# Substitutions in a minibinder against a LytTR-type domain protein

The target is an HTH LytTR-type domain-containing protein from Chitinophaga.

Target sequence: MYEDIFIQVRYKLLTRINSKDILLIEADGNYSKVTTTNGSYLVNATLTQIEAELNTDLFCRVHRAYIIPMDRIRDIDTDTVFIEDKQIPIARQYRENLFRRLKILR

Starting binder sequence: MLTRKLESEKYTIEVEVGEDDDGKVELAIEMKDKKSGKTNHANYPIDENFIGNLKISIGDFEVPVELTSLSLEDVFEKTVEELKKKFDVKDIQ

The two are predicted to dock like this:
């Protein structure tokens, strides 16, 4: 389910993280920033490339600039996901796919 | 390979600049927040597109560095200079 991921932190050095520790993945110019409970990593890959490597049961793209871990959503409204102290926008074209994956009691 | 360790009450920062096997310059930064214990990383393969245009993204911070050349020394010293200004860190060897 969760898995170890190796991230290059410098030439010839990869560091291990576990996907369970990921809080947010966001676009950062031509790079992506992976924020974990232990700190953050700048990755030379697009969100589209990273999304293709992640378990789609556990992560969801919610904006052109954001991928979130589903099991860390604290609160959600129509336009915003709340994870810890972060507010992540939900773009219109990503909204339906995200909300389908939620169990909502009305 | 050039390295520097910097420290303040809030942060420990390690800067490394070297060349890969193809002779391309690589900049790596590791910053530990002493209060939270979190460690943030940034790694940049430096090329001419960064001349006058480097913004280091590390943790929640952006640090602009005005590079004038692609030499190891220019990348290294200018990065260290800007990190010292931004984070009020000093050399510790």
């Amino acid at each position: 389910m969760y898995e170890d991921i190796f991230i290059q932190v410098r030439y010839k050095l990869l560091t291990r993280i576990n996907s369970k520790d990921i809080l947010l993945i966001e676009a950062d110019g031509n790079y992506s920033k992976v924020t974990t409970t232990n700190g953050s990593y700048l990755v030379n890959a697009t969100l589209t490339q990273i999304e293709a490597e992640l378990n789609t049961d556990l992560f969801c793209r919610v904006h052109r600039a954001y991928i979130i871990p589903m099991d860390r959503i604290r609160d959600i409204d129509t336009d915003t996901v709340f994870i810890e102290d972060k507010q992540i926008p939900i773009a219109r074209q990503y909204r339906e796919n995200l909300f389908r994956r939620l169990k909502i009691l009305r | 390979m050039l390295t520097r360790k910097l420290e303040s009450e809030k942060y420990t920062i390690e800067v490394e600049v070297g060349e890969d096997d193809d002779g391309k310059v690589e900049l790596a930064i590791e910053m530990k927040d002493k209060k939270s214990g979190k460690t943030n990383h940034a790694n940049y393969p430096i090329d001419e597109n960064f001349i006058g245009n480097l913004k280091i993204s590390i943790g929640d911070f952006e640090v602009p560095v005005e590079l004038t050349s692609l030499s190891l020394e220019d990348v290294f010293e200018k990065t260290v200079e800007e990190l010292k200004k931004k984070f009020d860190v000093k050399d510790i060897q």

All structures and outcomes here are computed predictions, not laboratory measurements.

## Step 1: Glu16Val + Glu26Gln + Asn40Thr

How do these binder substitutions compare with the start, the first working design?

Result: The variant scores below it. Val16 loses the salt bridge to target Arg10, and Thr40 hydrogen-bonds to target Ser40 but no longer to its backbone. Either loss could matter.

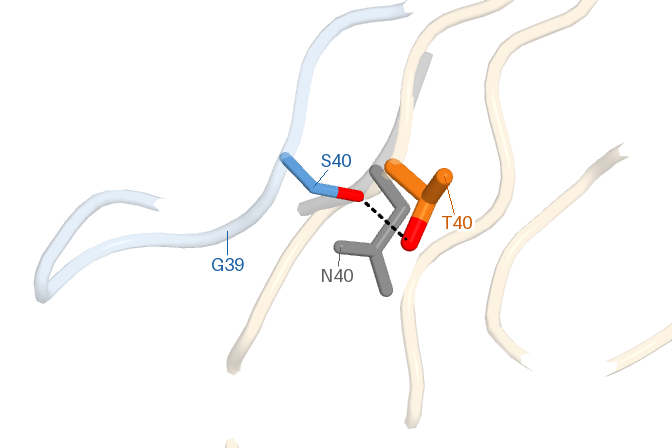
Asn40Thr beside target Gly39 and Ser40, with the old side chain gray, the new one orange and target residues blue. Dashes in these pictures mark polar contacts in a single prediction; only those that persist from model to model count as bonds in the text.

## Step 2: Tyr44Lys + Phe50Met + Ser57Gly

What follows from replacing two aromatics and a serine?

Result: Binding is less likely, by the model. Lys44 keeps tyrosine's contact with target Tyr31 but not Leu42, perhaps because a charged side chain suits that nonpolar surface poorly. Gly57 loses the hydrogen bond to target Asp28.

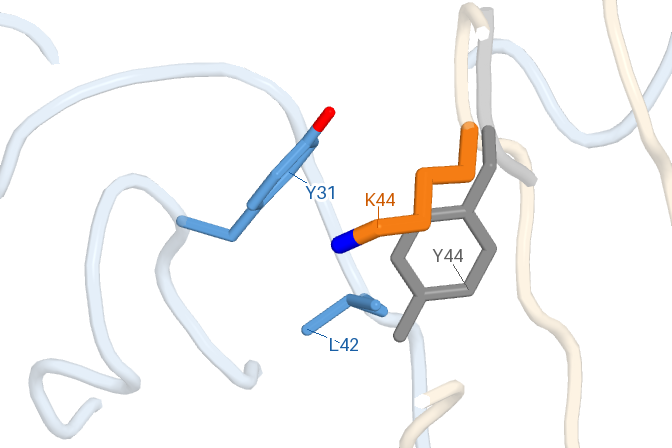
Tyr44Lys beside target Tyr31 and Leu42.

## Step 3: Asp20Leu + Thr39Ile + Phe50Asn

Does moving hydrophobic character from a loop into two strands help?

Result: This scores below the working design. Leu20 still rests against target Tyr11, and Ile39 keeps the backbone bond to target Asn38. Binder Asp21, however, loses its backbone hydrogen bond to Tyr11, and position 50 stops grazing target Tyr31.

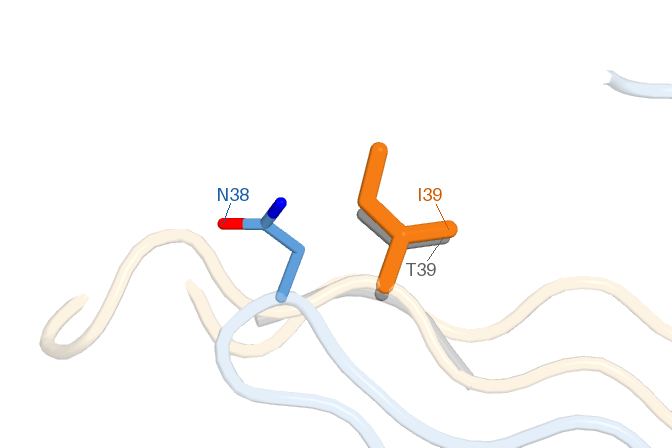
Thr39Ile beside target Asn38.

## Step 4: Lys38Arg + Ala42Leu

How do larger side chains fare on the binder's fourth strand?

Result: The model finds this variant less likely to bind. Arg38 adds a hydrogen bond to the backbone of target Thr37, and binder Leu42 meets target Leu42 as alanine did. Contacts lost at target Tyr11 may outweigh the gain.

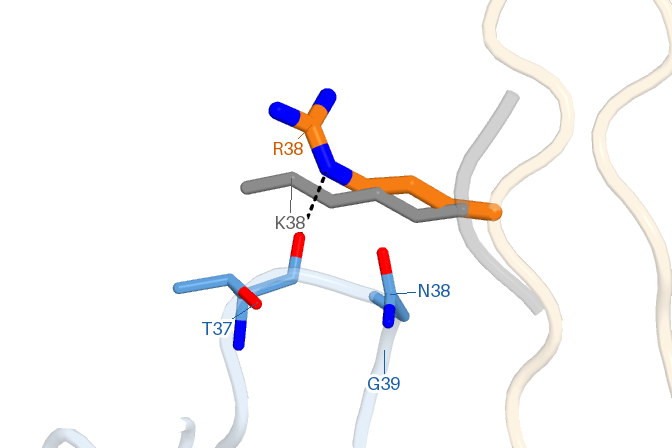
Lys38Arg beside target Thr37, Asn38 and Gly39.

## Step 5: Thr39Asn + His41Ala

What if that strand gains an amide and sheds a ring?

Result: The pair scores below the working design. Backbone bonds to target Asn38, Ser40 and Leu42 persist, and Ala41 still touches target Val9 and Tyr41. The contacts offer no explanation, though alanine presumably buries less surface.

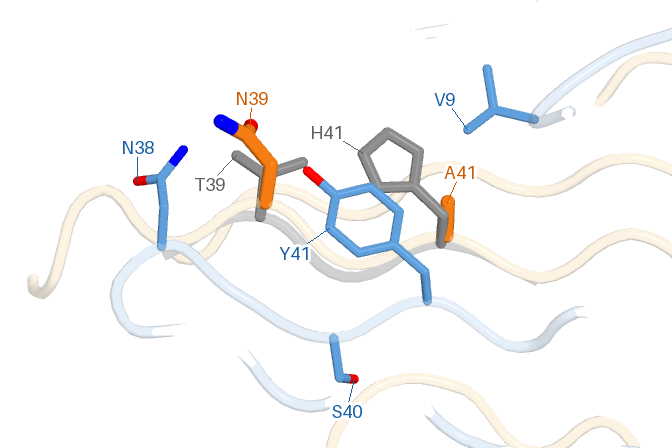
His41Ala + Thr39Asn beside target Val9, Asn38, Ser40 and Tyr41.

## Step 6: Ala28Leu + His41Phe + Ala42Pro

What do these three nonpolar replacements do?

Result: The variant is far less likely to bind, by the model, which cannot place it reliably on the target. Proline lacks an amide hydrogen and may distort the strand that pairs with the target, but crowding by Leu28 or Phe41 is also possible.

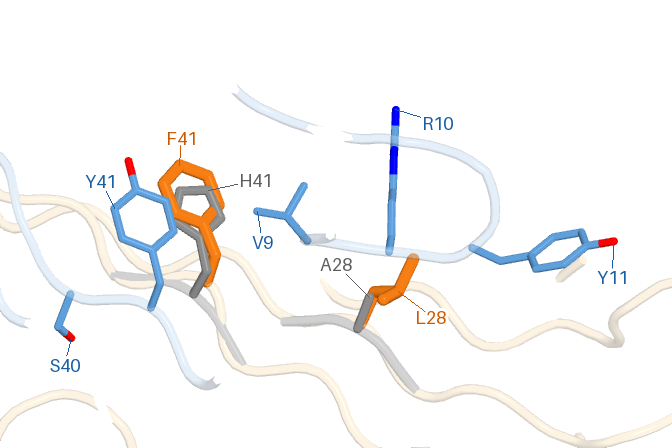
His41Phe + Ala28Leu laid onto the earlier design's pose, beside target Val9, Arg10, Tyr11, Ser40 and Tyr41.

## Step 7: Glu26Tyr + His41Ile

Is an aromatic at 26 with a branched side chain at 41 useful?

Result: It scores below the working design. Tyr26 stays against target Tyr11, while Ile41 preserves histidine's packing and backbone bonds, so the contacts leave the drop unexplained.

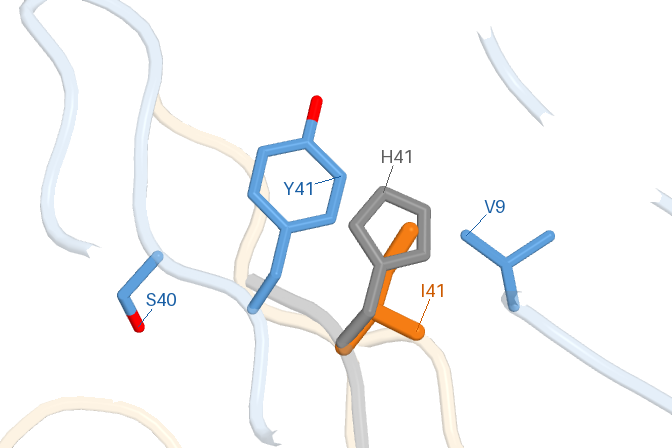
His41Ile beside target Val9, Ser40 and Tyr41.

## Step 8: Lys38His + Asn40Ser

How do shorter polar side chains compare?

Result: Predicted binding is less likely, and the start remains the working design. His38 gains contacts with target Thr37 and Gly39. Binder Ser40, like threonine earlier, misses the backbone of target Ser40, suggesting that asparagine's reach matters.

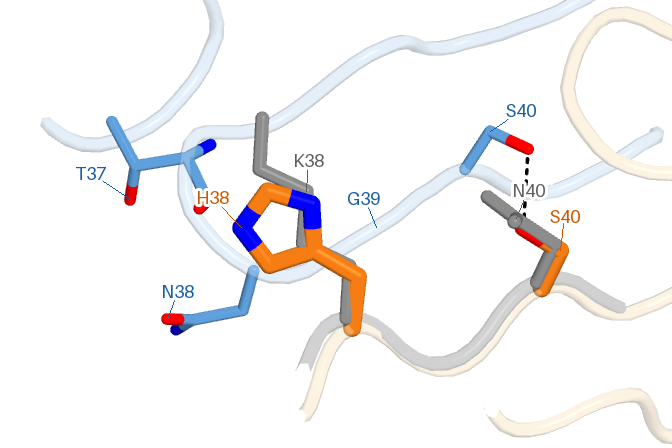
Lys38His + Asn40Ser beside target Thr37, Asn38, Gly39 and Ser40.

## Step 9: Tyr44Met + Phe50Asn

What happens when methionine and asparagine replace two rings?

Result: The variant scores above the start and becomes the working design. Met44 contacts both target Tyr31 and Leu42, and its flexible nonpolar chain may fit them better than tyrosine. Binder Asn43 gains a hydrogen bond to the backbone of target Gln8. Asn50 only brushes the target, but its contribution cannot be separated.

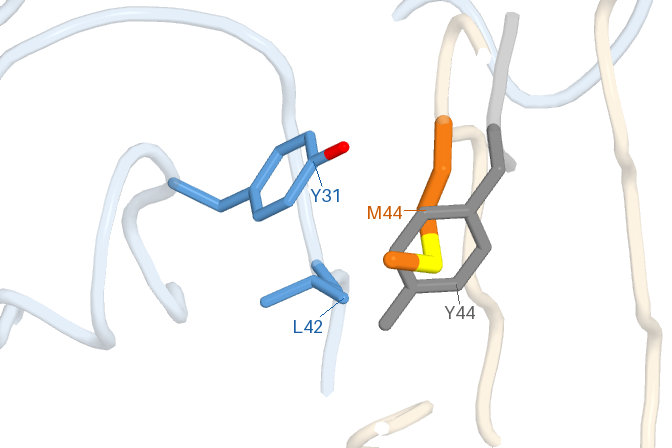
Tyr44Met beside target Tyr31 and Leu42.

## Step 10: Asn40Asp + Glu77Asp

Do two aspartates change anything?

Result: The variant scores about level with the working design and is not kept. Asp40, similar in shape to asparagine, still bonds to both the side chain and backbone of target Ser40. Binder position 77, in the helix, makes no lasting target contact.

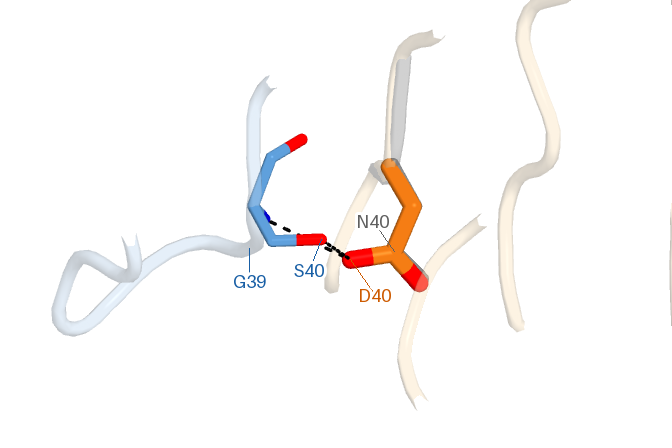
Asn40Asp beside target Gly39 and Ser40.

## Step 11: Met1Phe + Ala28Phe + Met44Tyr

How does the interface take three more aromatics?

Result: It is less likely to form, by the model. Phe28 spreads across target Gln8 through Tyr11, where alanine met only Arg10, but binder Asn43 loses its contacts with target Gln8 and Val9. Crowding, or the return of Tyr44, could be responsible.

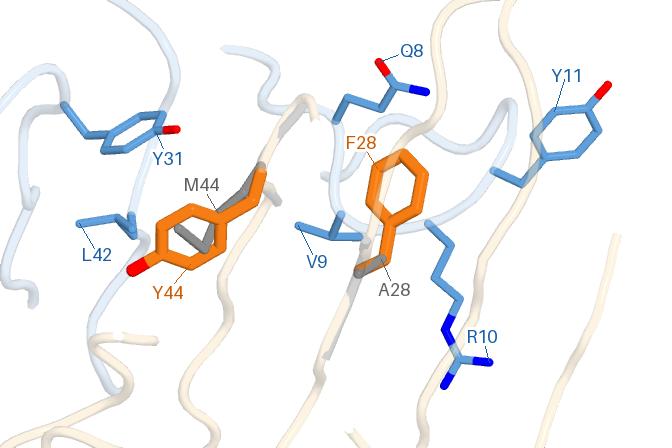
Ala28Phe + Met44Tyr beside target Gln8 through Tyr11, Tyr31 and Leu42.

## Step 12: Glu9Asp + Ala42Leu + Met44Gln

Can glutamine stand in for methionine in this combination?

Result: The variant scores below the working design. Like lysine, polar Gln44 touches target Tyr31 but loses target Leu42. Binder Asp9 makes no stable contact, while binder Leu42 keeps alanine's partner yet may share the blame.

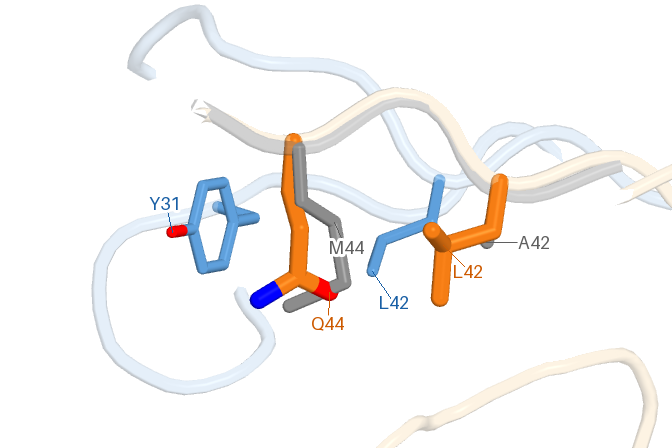
Met44Gln + Ala42Leu beside target Tyr31 and Leu42.

## Step 13: Asp20Glu + Glu30Phe

What comes of lengthening one acid and making another aromatic?

Result: The model rates binding less likely. Glu20 still lies against target Tyr11, but binder Asp21 loses its hydrogen bond there. Phe30 merely skims target Arg10, probably offering little in return.

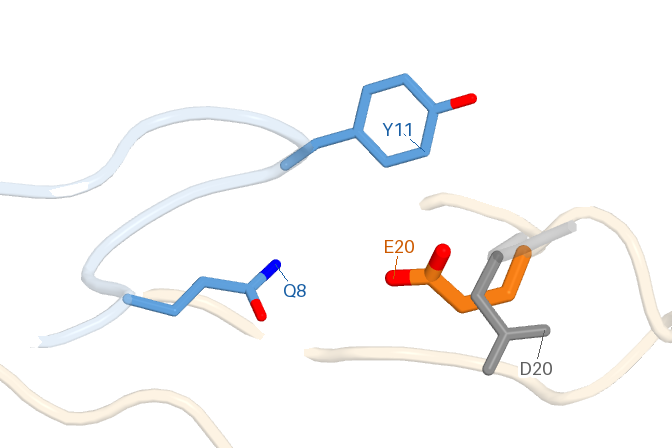
Asp20Glu beside target Gln8 and Tyr11.

## Step 14: Glu26Arg + Asn43Asp + Asn50Asp

How does a charge reversal fare alongside two new acids?

Result: This scores above the working design and replaces it. Arg26 leans on target Tyr11, which glutamate was only grazing. Asp43 bonds to the side chain of target Gln8 instead of its backbone and meets target Arg10, whose charge may suit an acid. Asp50 has no consistent contact. No single substitution can be credited.

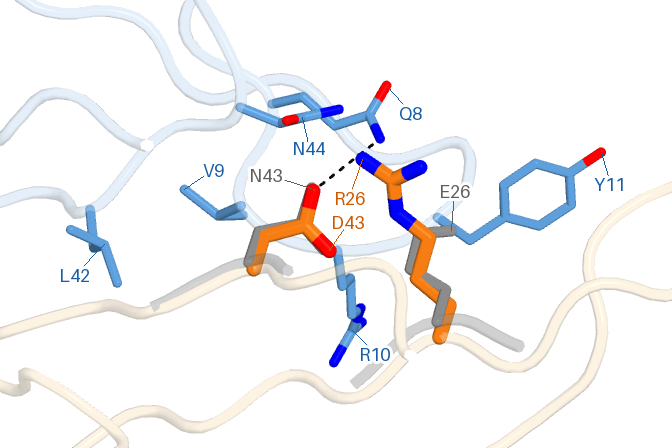
Asn43Asp + Glu26Arg beside target Gln8 through Tyr11, Leu42 and Asn44.

## Step 15: Lys38Val + Pro45Tyr

What about changing both ends of the pairing strand?

Result: The outcome is roughly unchanged, so the working design stays. Val38 largely withdraws from target Asn38, while Tyr45 keeps the backbone bond to target Tyr31. Elsewhere, a salt bridge gained at target Arg10 may offset one lost at target Lys12.

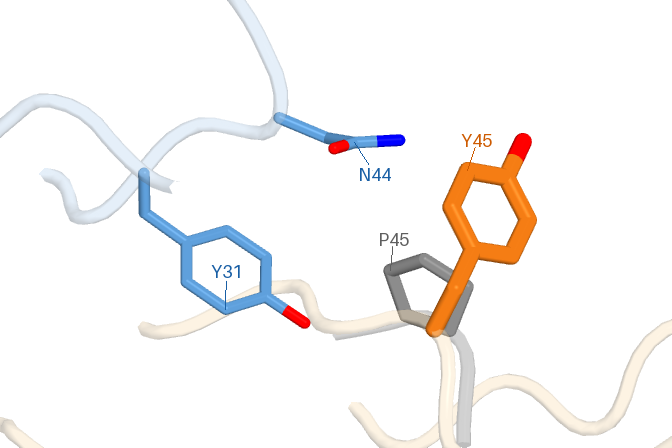
Pro45Tyr beside target Tyr31 and Asn44.

## Step 16: Asp43Leu + Asp60Glu

Does the binder need these two aspartates?

Result: The variant scores about the same and is set aside. Leu43 nestles against target Gln8, Val9 and Arg10 without aspartate's hydrogen bonds, and Glu60 loses a faint contact with target Lys33. New salt bridges from binder Glu14 and Glu30 to Arg10 may compensate.

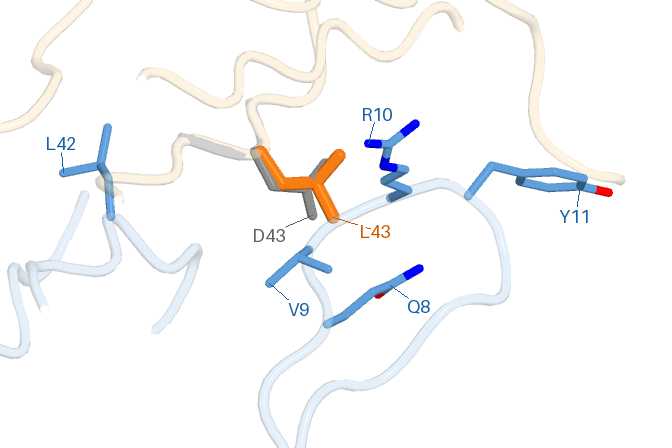
Asp43Leu beside target Gln8 through Tyr11 and Leu42.

## Step 17: Glu14Arg + His41Tyr + Pro45Ile

What do a charge reversal, a larger ring and a proline replacement do together?

Result: The variant is more likely to bind, by the model, and is carried forward. Binder Tyr41 keeps histidine's contacts with target Val9 and Tyr41. The backbones of binder Ile45 and Asp43 gain hydrogen bonds to target Asn44, plausibly helped by the amide hydrogen that proline lacked. Arg14 lies against target Arg10 despite their like charges. The individual contributions remain unknown.

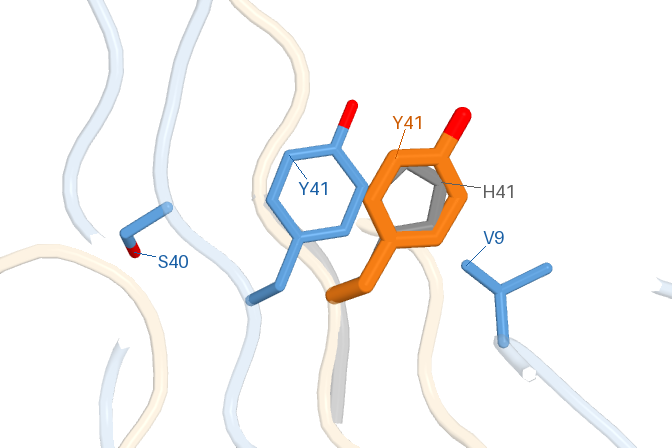
His41Tyr beside target Val9, Ser40 and Tyr41.

## The best design

The best design scores far above the start and has a confidently predicted interface. It carries Glu14Arg + Glu26Arg + His41Tyr + Asn43Asp + Tyr44Met + Pro45Ile + Phe50Asp.

Final binder sequence: MLTRKLESEKYTIRVEVGEDDDGKVRLAIEMKDKKSGKTNYADMIIDENDIGNLKISIGDFEVPVELTSLSLEDVFEKTVEELKKKFDVKDIQ

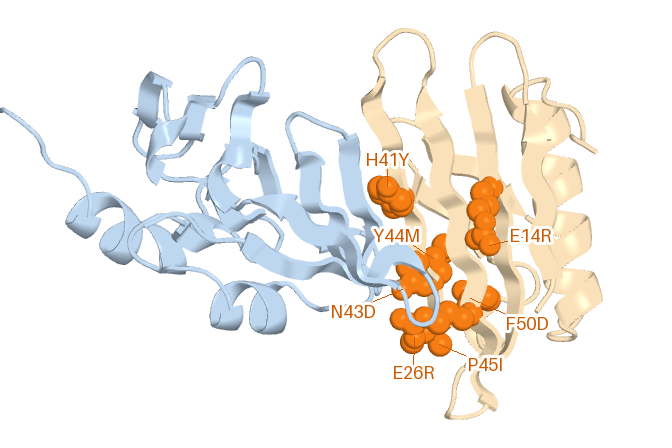
The whole final complex, with the target pale blue, the binder pale orange and side chains that differ from the start as orange spheres.

## What this target wants

The predictions favor a binder strand, residues 38 to 45, whose backbone pairs with target Asn38, Ser40 and Leu42 and also bonds to target Asn44. Along it, they favor asparagine or aspartate at 40 to reach target Ser40, histidine or tyrosine at 41 against target Val9 and Tyr41, and alanine at 42. Position 43 accepts aspartate or leucine. Methionine at 44 spans target Tyr31 and Leu42, and isoleucine suits 45. Beside this strand, binder Glu16 pairs with target Arg10, binder Asp20 and Asp21 hold target Tyr11, and binder Ser57 bonds to target Asp28.

The predictions disfavor lysine or glutamine at 44, serine or threonine at 40, bulk at 28, and leucine or proline at 42. Because every step combines substitutions, each preference is an inference.